The target is a bacterial phosphoribosyl-AMP cyclohydrolase, with this sequence: MKDLILEYQNKWANGIIEIGKTKNDFEESSSVTTKFINELYDFQNGNVQFKPTKASINQFRNDFESALSYFIGNNPSFSEDSGFALNPWINVEFKNESINIYGDLGMAMGNYFFTDENGDKTKVEYSFVYKRVGDTVKIVLHHSSLPYSSN

We start from a 90-residue minibinder: SRGDPTTPLGKEERRLERIRAPILRAMYKLLEKMNPTDLKIERAKGSGTKEEQDAIDLLAAQEKILKALQKQLKVVNAQLDVVRARIAAQ

Predicted structure:
Amino acid sequence: MKDLILEYQNKWANGIIEIGKTKNDFEESSSVTTKFINELYDFQNGNVQFKPTKASINQFRNDFESALSYFIGNNPSFSEDSGFALNPWINVEFKNESINIYGDLGMAMGNYFFTDENGDKTKVEYSFVYKRVGDTVKIVLHHSSLPYSSN
Amino acid sequence: SRGDPTTPLGKEERRLERIRAPILRAMYKLLEKMNPTDLKIERAKGSGTKEEQDAIDLLAAQEKILKALQKQLKVVNAQLDVVRARIAAQ
Repeated sequence: MKDLILEYQNKWANGIIEIGKTKNDFEESSSVTTKFINELYDFQNGNVQFKPTKASINQFRNDFESALSYFIGNNPSFSEDSGFALNPWINVEFKNESINIYGDLGMAMGNYFFTDENGDKTKVEYSFVYKRVGDTVKIVLHHSSLPYSSN
Repeated sequence: SRGDPTTPLGKEERRLERIRAPILRAMYKLLEKMNPTDLKIERAKGSGTKEEQDAIDLLAAQEKILKALQKQLKVVNAQLDVVRARIAAQ
């Protein structure tokens, strides 16, 4: 279980980087991101609880369309979405604070660091809950936020 | 950053945006239809049934429509890029 979570964190990180490479072709972005969402998130078997960092109006993205829109934008129904993955990011690094296993669920909390094209890193906090699905895991909860700031 | 809506360039920018929006809505609507078709193929992979082949054929047809919408989107995006460059040069 723990090794699957680490593997799927790497898949998530690499997936974000690969989506960013498609910035100039929306058909390609949508195709790559659909595969990313379907491989990593459990929308097909039930609702995913997703609260991404950069969503302020429609904060919760608990279905396929709203999650896709967060990652690649260009959706008139979600005008706040600039496409988080189309920034783009050249590196994404996970640093788990803790991973706890409870039966077929694994909970991971920590920081990930997003590096942009200028080499600037953004430190972000995550909580993920993974559910075992056969020989894989799927995300059933993803909460992401910036560290507290008094600004 | 949008141009002044009272100027000819700002009006042209908004006209092109009104063309662009329904293209993107159609693309998102198609992606929602394509997602269950893609999952159906994954579940039936290697079965060799008529149902598997029908889903493969449907997905191929949906992909052709998506590519056609992308071509329309590229045209309007190129027109928007020109207008926005001219607005920025003012």

Every structure here, and every verdict on whether a substitution strengthens binding, weakens it or leaves it alone, is computed rather than measured.

Our first candidate carries Tyr28Gln, in the binder's first helix, and its predicted affinity is much lower than that of the starting design. The tyrosine lies against the target's Phe26, Glu65, Leu68, Ser69 and Asn75, and hydrogen bonds to the backbone of Gly73. With glutamine, the binder can no longer be placed reliably on the target. Glutamine can form hydrogen bonds too, so what it lacks is probably the breadth and reach of the ring. The starting design remains the reference, the best so far, on which we build and against which we compare.

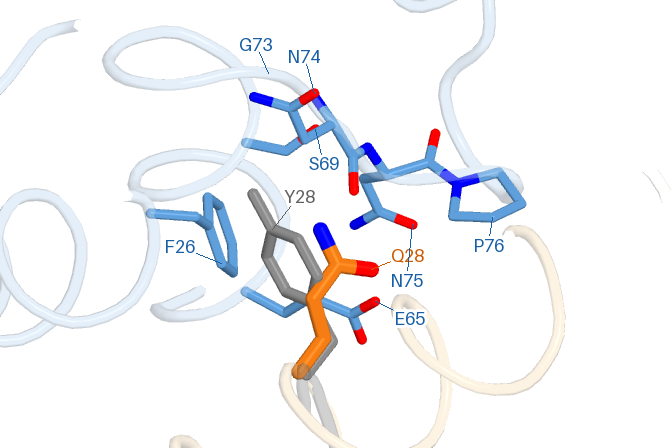
Tyr28Gln laid onto the earlier design's pose near target Phe26, Glu65, Ser69 and Gly73, with the old side chain gray, the new one orange and target residues blue. These views use one predicted model apiece and draw its polar contacts as dashes; the discussion ignores those that don't recur across predictions.

Next comes Glu32Val, a turn further along that helix. Predicted affinity is much higher. The glutamate sits close to the target's Glu65, one negative charge beside another, whereas valine is neutral and rests against that same residue. Elsewhere, the binder's Gln70 picks up a hydrogen bond to target Asp25. The likely explanation is that we have traded repulsion for packing. This candidate becomes the reference.

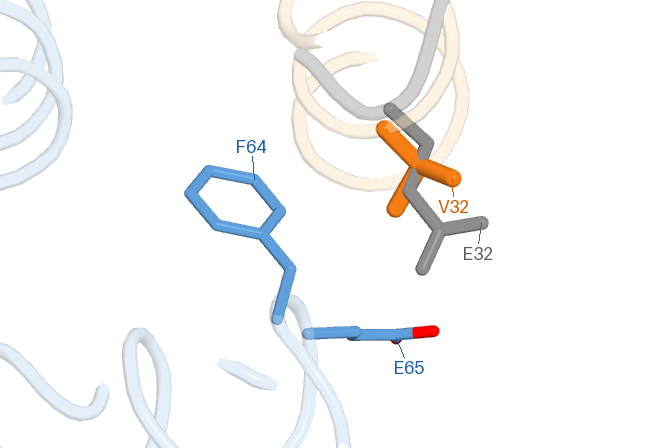
Glu32Val, with the target's Phe64 and Glu65.

Now we pair Val32Leu with Leu73Ala, in the second helix, and predicted affinity is lower. Leucine at 32 reaches the target's Phe64 as well as Glu65, but alanine at 73 loses hold of target Phe26. Among other shifts, binder Glu63 comes near the like-charged target Glu27, and binder Arg20 loses its hydrogen bond to target Asn74. Uncovering Phe26 is a plausible cost, though we cannot divide the blame between the substitutions. We keep neither.

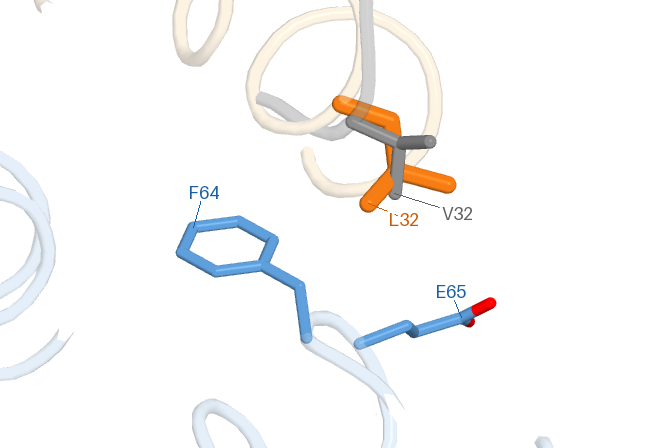
Val32Leu beside target Phe64 and Glu65.

With Pro22Ser, in the first helix, predicted affinity is about the same. Neither proline nor serine makes a lasting contact with the target, although the nearby binder Leu24 gains one with target Phe26. You might expect a helix to benefit from losing a proline, but any such benefit is not apparent here. The reference stays as it is.

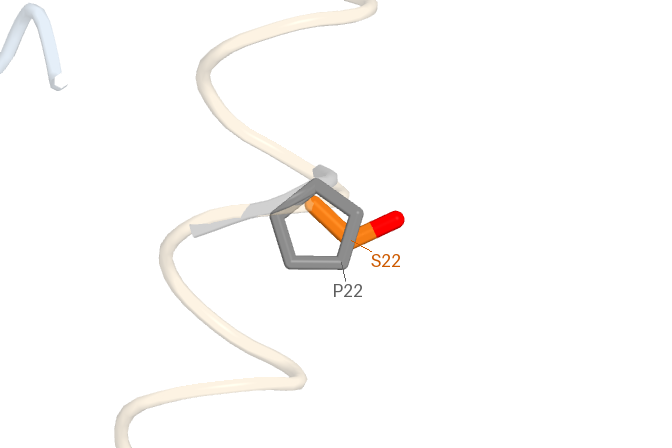
Pro22Ser, with no target residue close enough to be drawn.

The following candidate carries Tyr28Leu, and its predicted affinity is far lower. In the reference, the tyrosine spans the target's helical residues Phe26, Glu65, Leu68 and Ser69 and the loop from Gly73 to Asn75. Leucine yields no trustworthy bound arrangement, so we have no new contacts to read. Since neither polar glutamine nor greasy leucine can stand in, this site seems to want the aromatic ring, its hydrogen-bonding hydroxyl, or both. We keep the tyrosine.

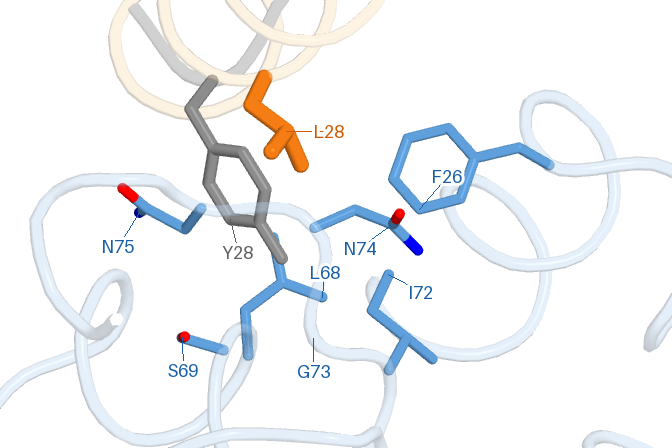
Tyr28Leu among target Phe26, Leu68, Ser69 and Ile72 through Asn75.

Over on the second helix, Gln70Ile gives a lower predicted affinity. The glutamine hydrogen bonds to the target's Asp25 and to the backbone of its Glu27. Isoleucine still leans on Glu27, but its hydrocarbon side chain can make neither bond, and binder Leu66 loses contact with that glutamate too. Packing alone appears to be too little for this acidic patch, and the substitution is set aside.

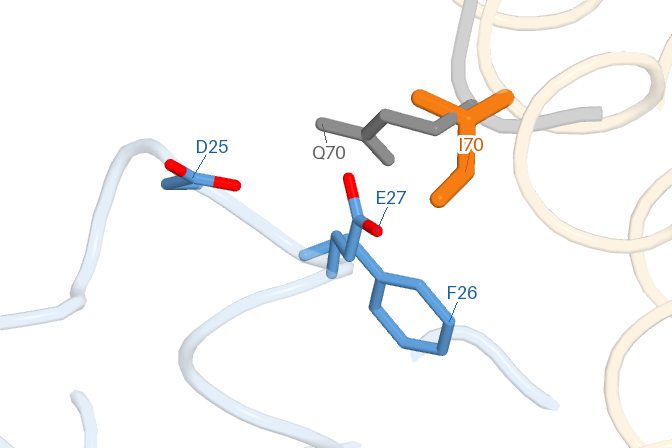
Gln70Ile, with target Asp25, Phe26 and Glu27.

A turn back along the same helix we have Lys67His, for which predicted affinity is higher. In the reference, the lysine forms a salt bridge with the target's Glu27. Histidine instead hydrogen bonds to that glutamate and lies against it. Why might that be a good exchange? A salt bridge from a long, flexible side chain is often worth little in water, and a compact ring may offer a closer fit with less motion to give up. His67 joins Val32 in the reference.

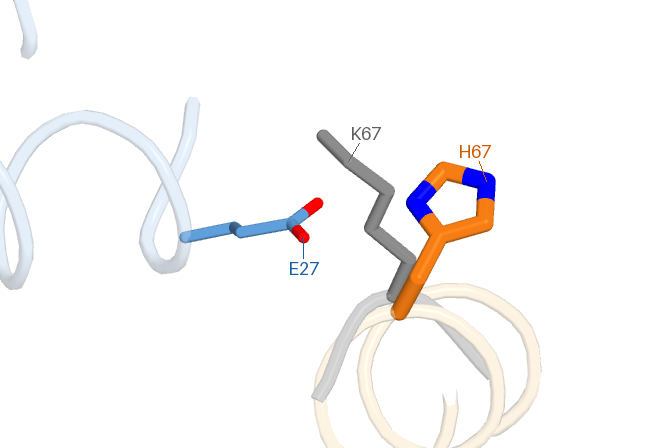
Lys67His next to the target's Glu27.

Then we combine Asp38Ile, in the first helix, with Gln70Asn, in the second. The pair has a higher predicted affinity. Binder position 38 only grazes the target's Thr34 and Asn38, before and after. Asn70 preserves the glutamine's hydrogen bonds to target Asp25 and the Glu27 backbone, and adds a bond to the Glu27 side chain. Meanwhile, binder Lys74 forms a salt bridge with target Asp25, and binder Leu24 meets target Phe26. The contacts point toward the shorter amide, but neither substitution is tested alone. Both go into the reference.

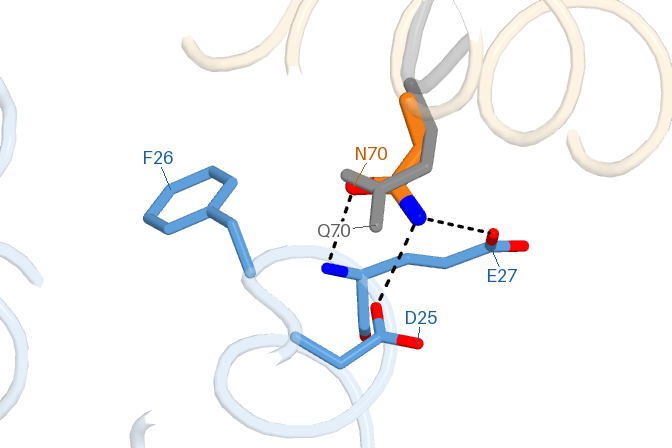
Gln70Asn beside the target's Asp25, Phe26 and Glu27.

Staying at position 70, we try Asn70Lys, and predicted affinity comes out lower. Lysine makes salt bridges with the target's Asp25 and Glu27, as its charge would suggest. But the asparagine's hydrogen bonds are gone, and so are the bridge from binder Lys74 to Asp25 and the packing of binder His67 and Leu24 against target Glu27 and Phe26, respectively. Like isoleucine, lysine lacks the bond to the Glu27 backbone, which suggests that well-placed hydrogen bonds matter more here than opposite charge. Asn70 stays.

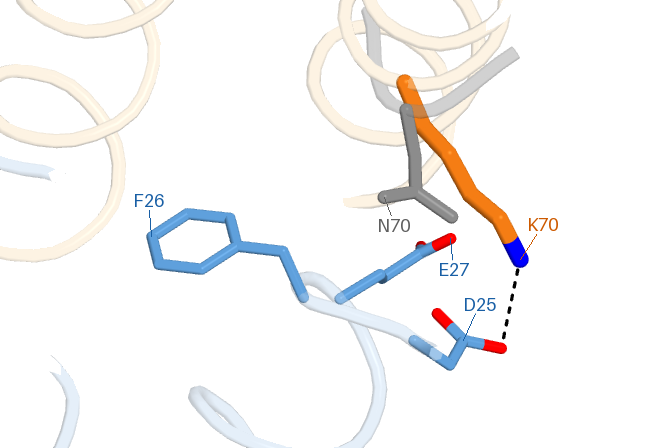
Asn70Lys, with target residues Asp25, Phe26 and Glu27.

Back in the first helix, Arg25Met leaves predicted affinity essentially unchanged. Both side chains rest on Pro76, in a loop of the target. Methionine can presumably do the job of arginine's hydrocarbon stem, with the positive charge contributing little. The reference retains its arginine.

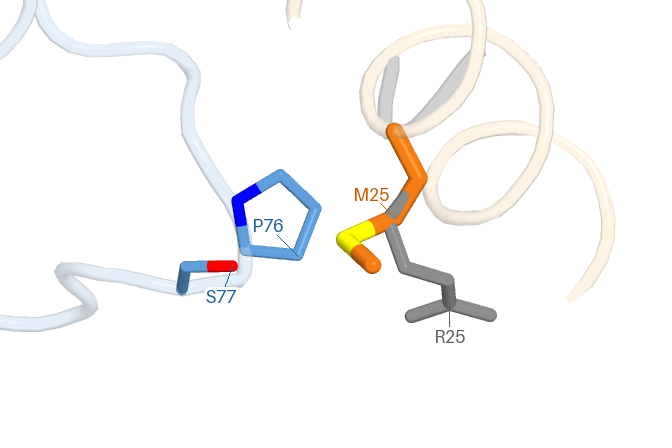
Arg25Met near the target's Pro76 and Ser77.

For Ala21Trp, a turn earlier, predicted affinity is level with the reference. Alanine only brushes the target's Pro76, while tryptophan settles against it. So we gain a contact without a clear benefit, perhaps because a large ring at the rim of the interface remains mostly exposed to water. It is not carried forward.

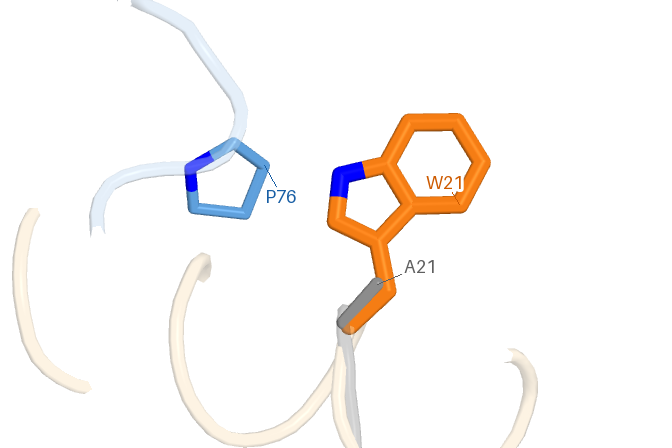
Ala21Trp, with target Pro76.

Our next candidate has Leu24His, also in the first helix, and shows no real change in predicted affinity. Histidine touches the same target residues as leucine, namely Phe26, Asn74 and Pro76, although binder Arg20 loses its hydrogen bond to Asn74. This partly polar site appears to accept either side chain. We continue with leucine.

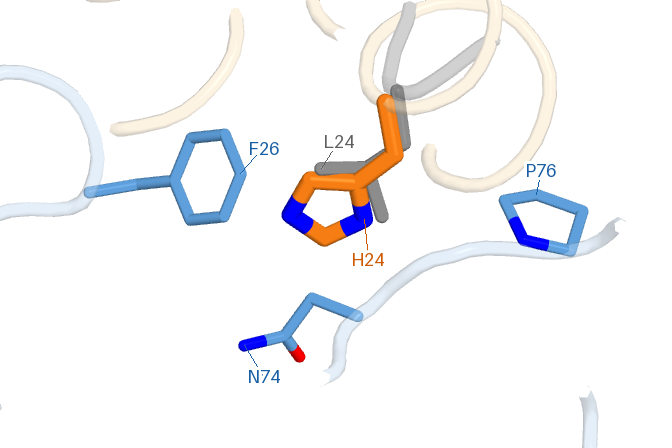
Leu24His among the target's Phe26, Asn74 and Pro76.

Now take Ala21Tyr together with Asn35Ser, well apart on the first helix. Here predicted affinity is lower. Tyrosine, like alanine, scarcely reaches the target's Pro76. Serine, like asparagine, hydrogen bonds to target Asn38 and sits against Phe64. The contacts therefore do not explain the drop. The tolerance of tryptophan at 21 casts some suspicion on the serine, but neither substitution is isolated, and both are left behind.

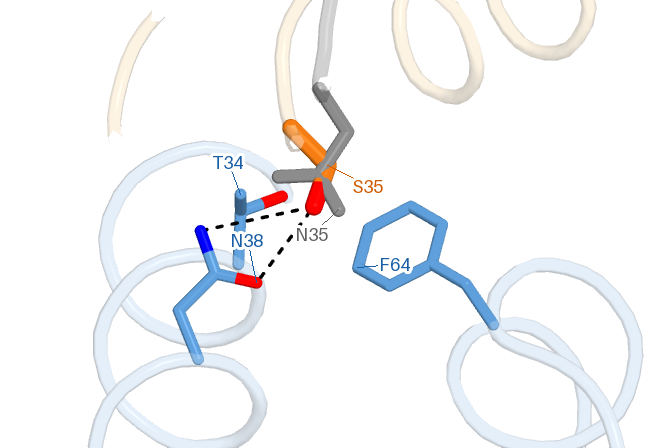
Asn35Ser, with the target's Thr34, Asn38 and Phe64.

With Val32Ile, in the first helix, predicted affinity holds about steady. Isoleucine lies against the target's Glu65 just as valine does. Both are neutral and branched close to the backbone, which fits the idea that the earlier gain at this position owes much to removing a negative charge. Valine remains in the reference.

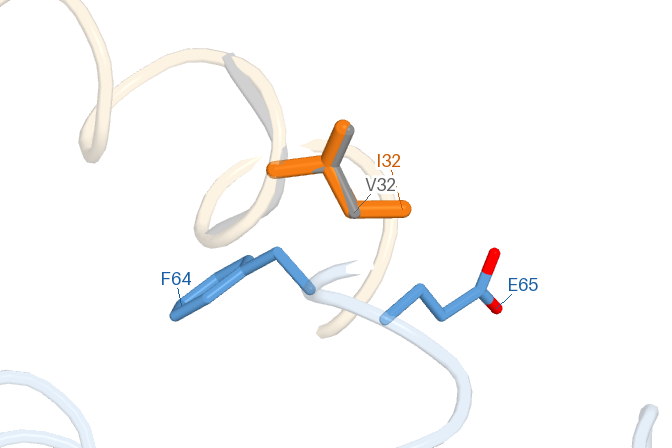
Val32Ile alongside target Phe64 and Glu65.

In the second helix, Leu73Pro gives a lower predicted affinity. Leucine packs against the target's Phe26, and proline makes no stable contact at all. Binder Arg20 also loses its bond to target Asn74, binder Leu24 its contact with Phe26, and binder Asn70 its bond to the target's Glu27 backbone. Proline may distort the helix, but the candidate with alanine here also loses this Phe26 contact and fares worse, so the missing packing may be a shared cause. Leucine stays.

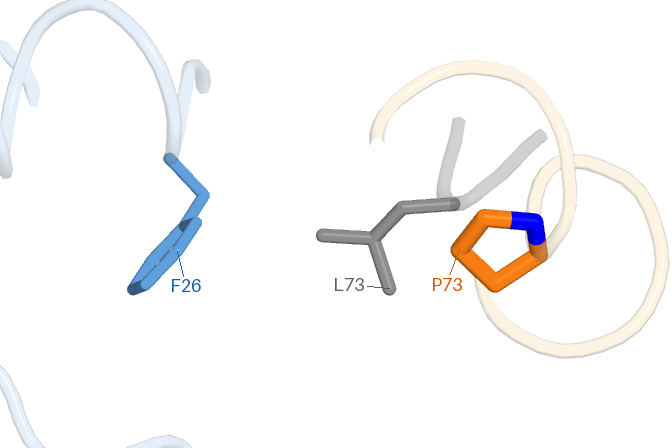
Leu73Pro, with the target's Phe26.

The best design overall thus carries Glu32Val, Asp38Ile, Lys67His and Gln70Asn. Its predicted affinity is much higher than that of the start, and its interface is modelled with confidence. Here is its sequence: SRGDPTTPLGKEERRLERIRAPILRAMYKLLVKMNPTILKIERAKGSGTKEEQDAIDLLAAQEKILHALNKQLKVVNAQLDVVRARIAAQ

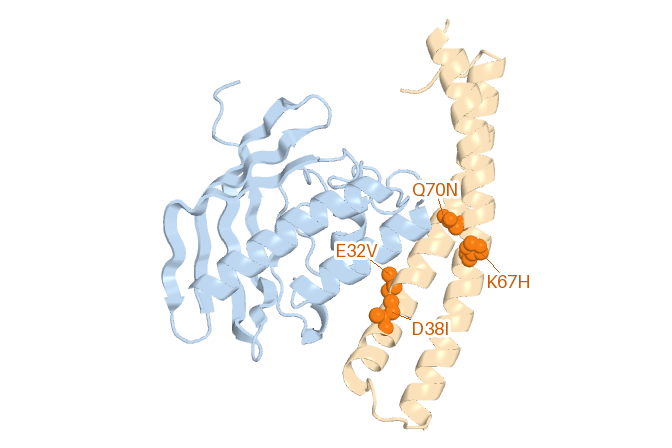
The whole final complex, with the target pale blue, the binder pale orange and the side chains that differ from the start as orange spheres.

So what does this target want from a binder? On the first helix, the predictions strongly favor tyrosine at 28, reaching from target Phe26 to the Gly73 backbone, and a neutral, branched valine or isoleucine at 32, opposite target Glu65. Binder Leu24, Met27, Leu31 and Leu73 surround target Phe26 with hydrophobic side chains, although Met27 and Leu31 are never varied. Asparagine is the safer choice at binder position 35, while positions 21, 22, 24 and 25 tolerate the single substitutions tried.

On the second helix, facing the target's acidic Asp25 and Glu27, the predictions favor compact hydrogen-bonding groups: histidine at 67 and an amide at 70, which in the best design is asparagine, supported by Lys74. They argue against replacing Tyr28, putting a negative charge at 32, exchanging the amide at 70 for a hydrocarbon or a lysine, and giving up the leucine at 73, particularly for proline.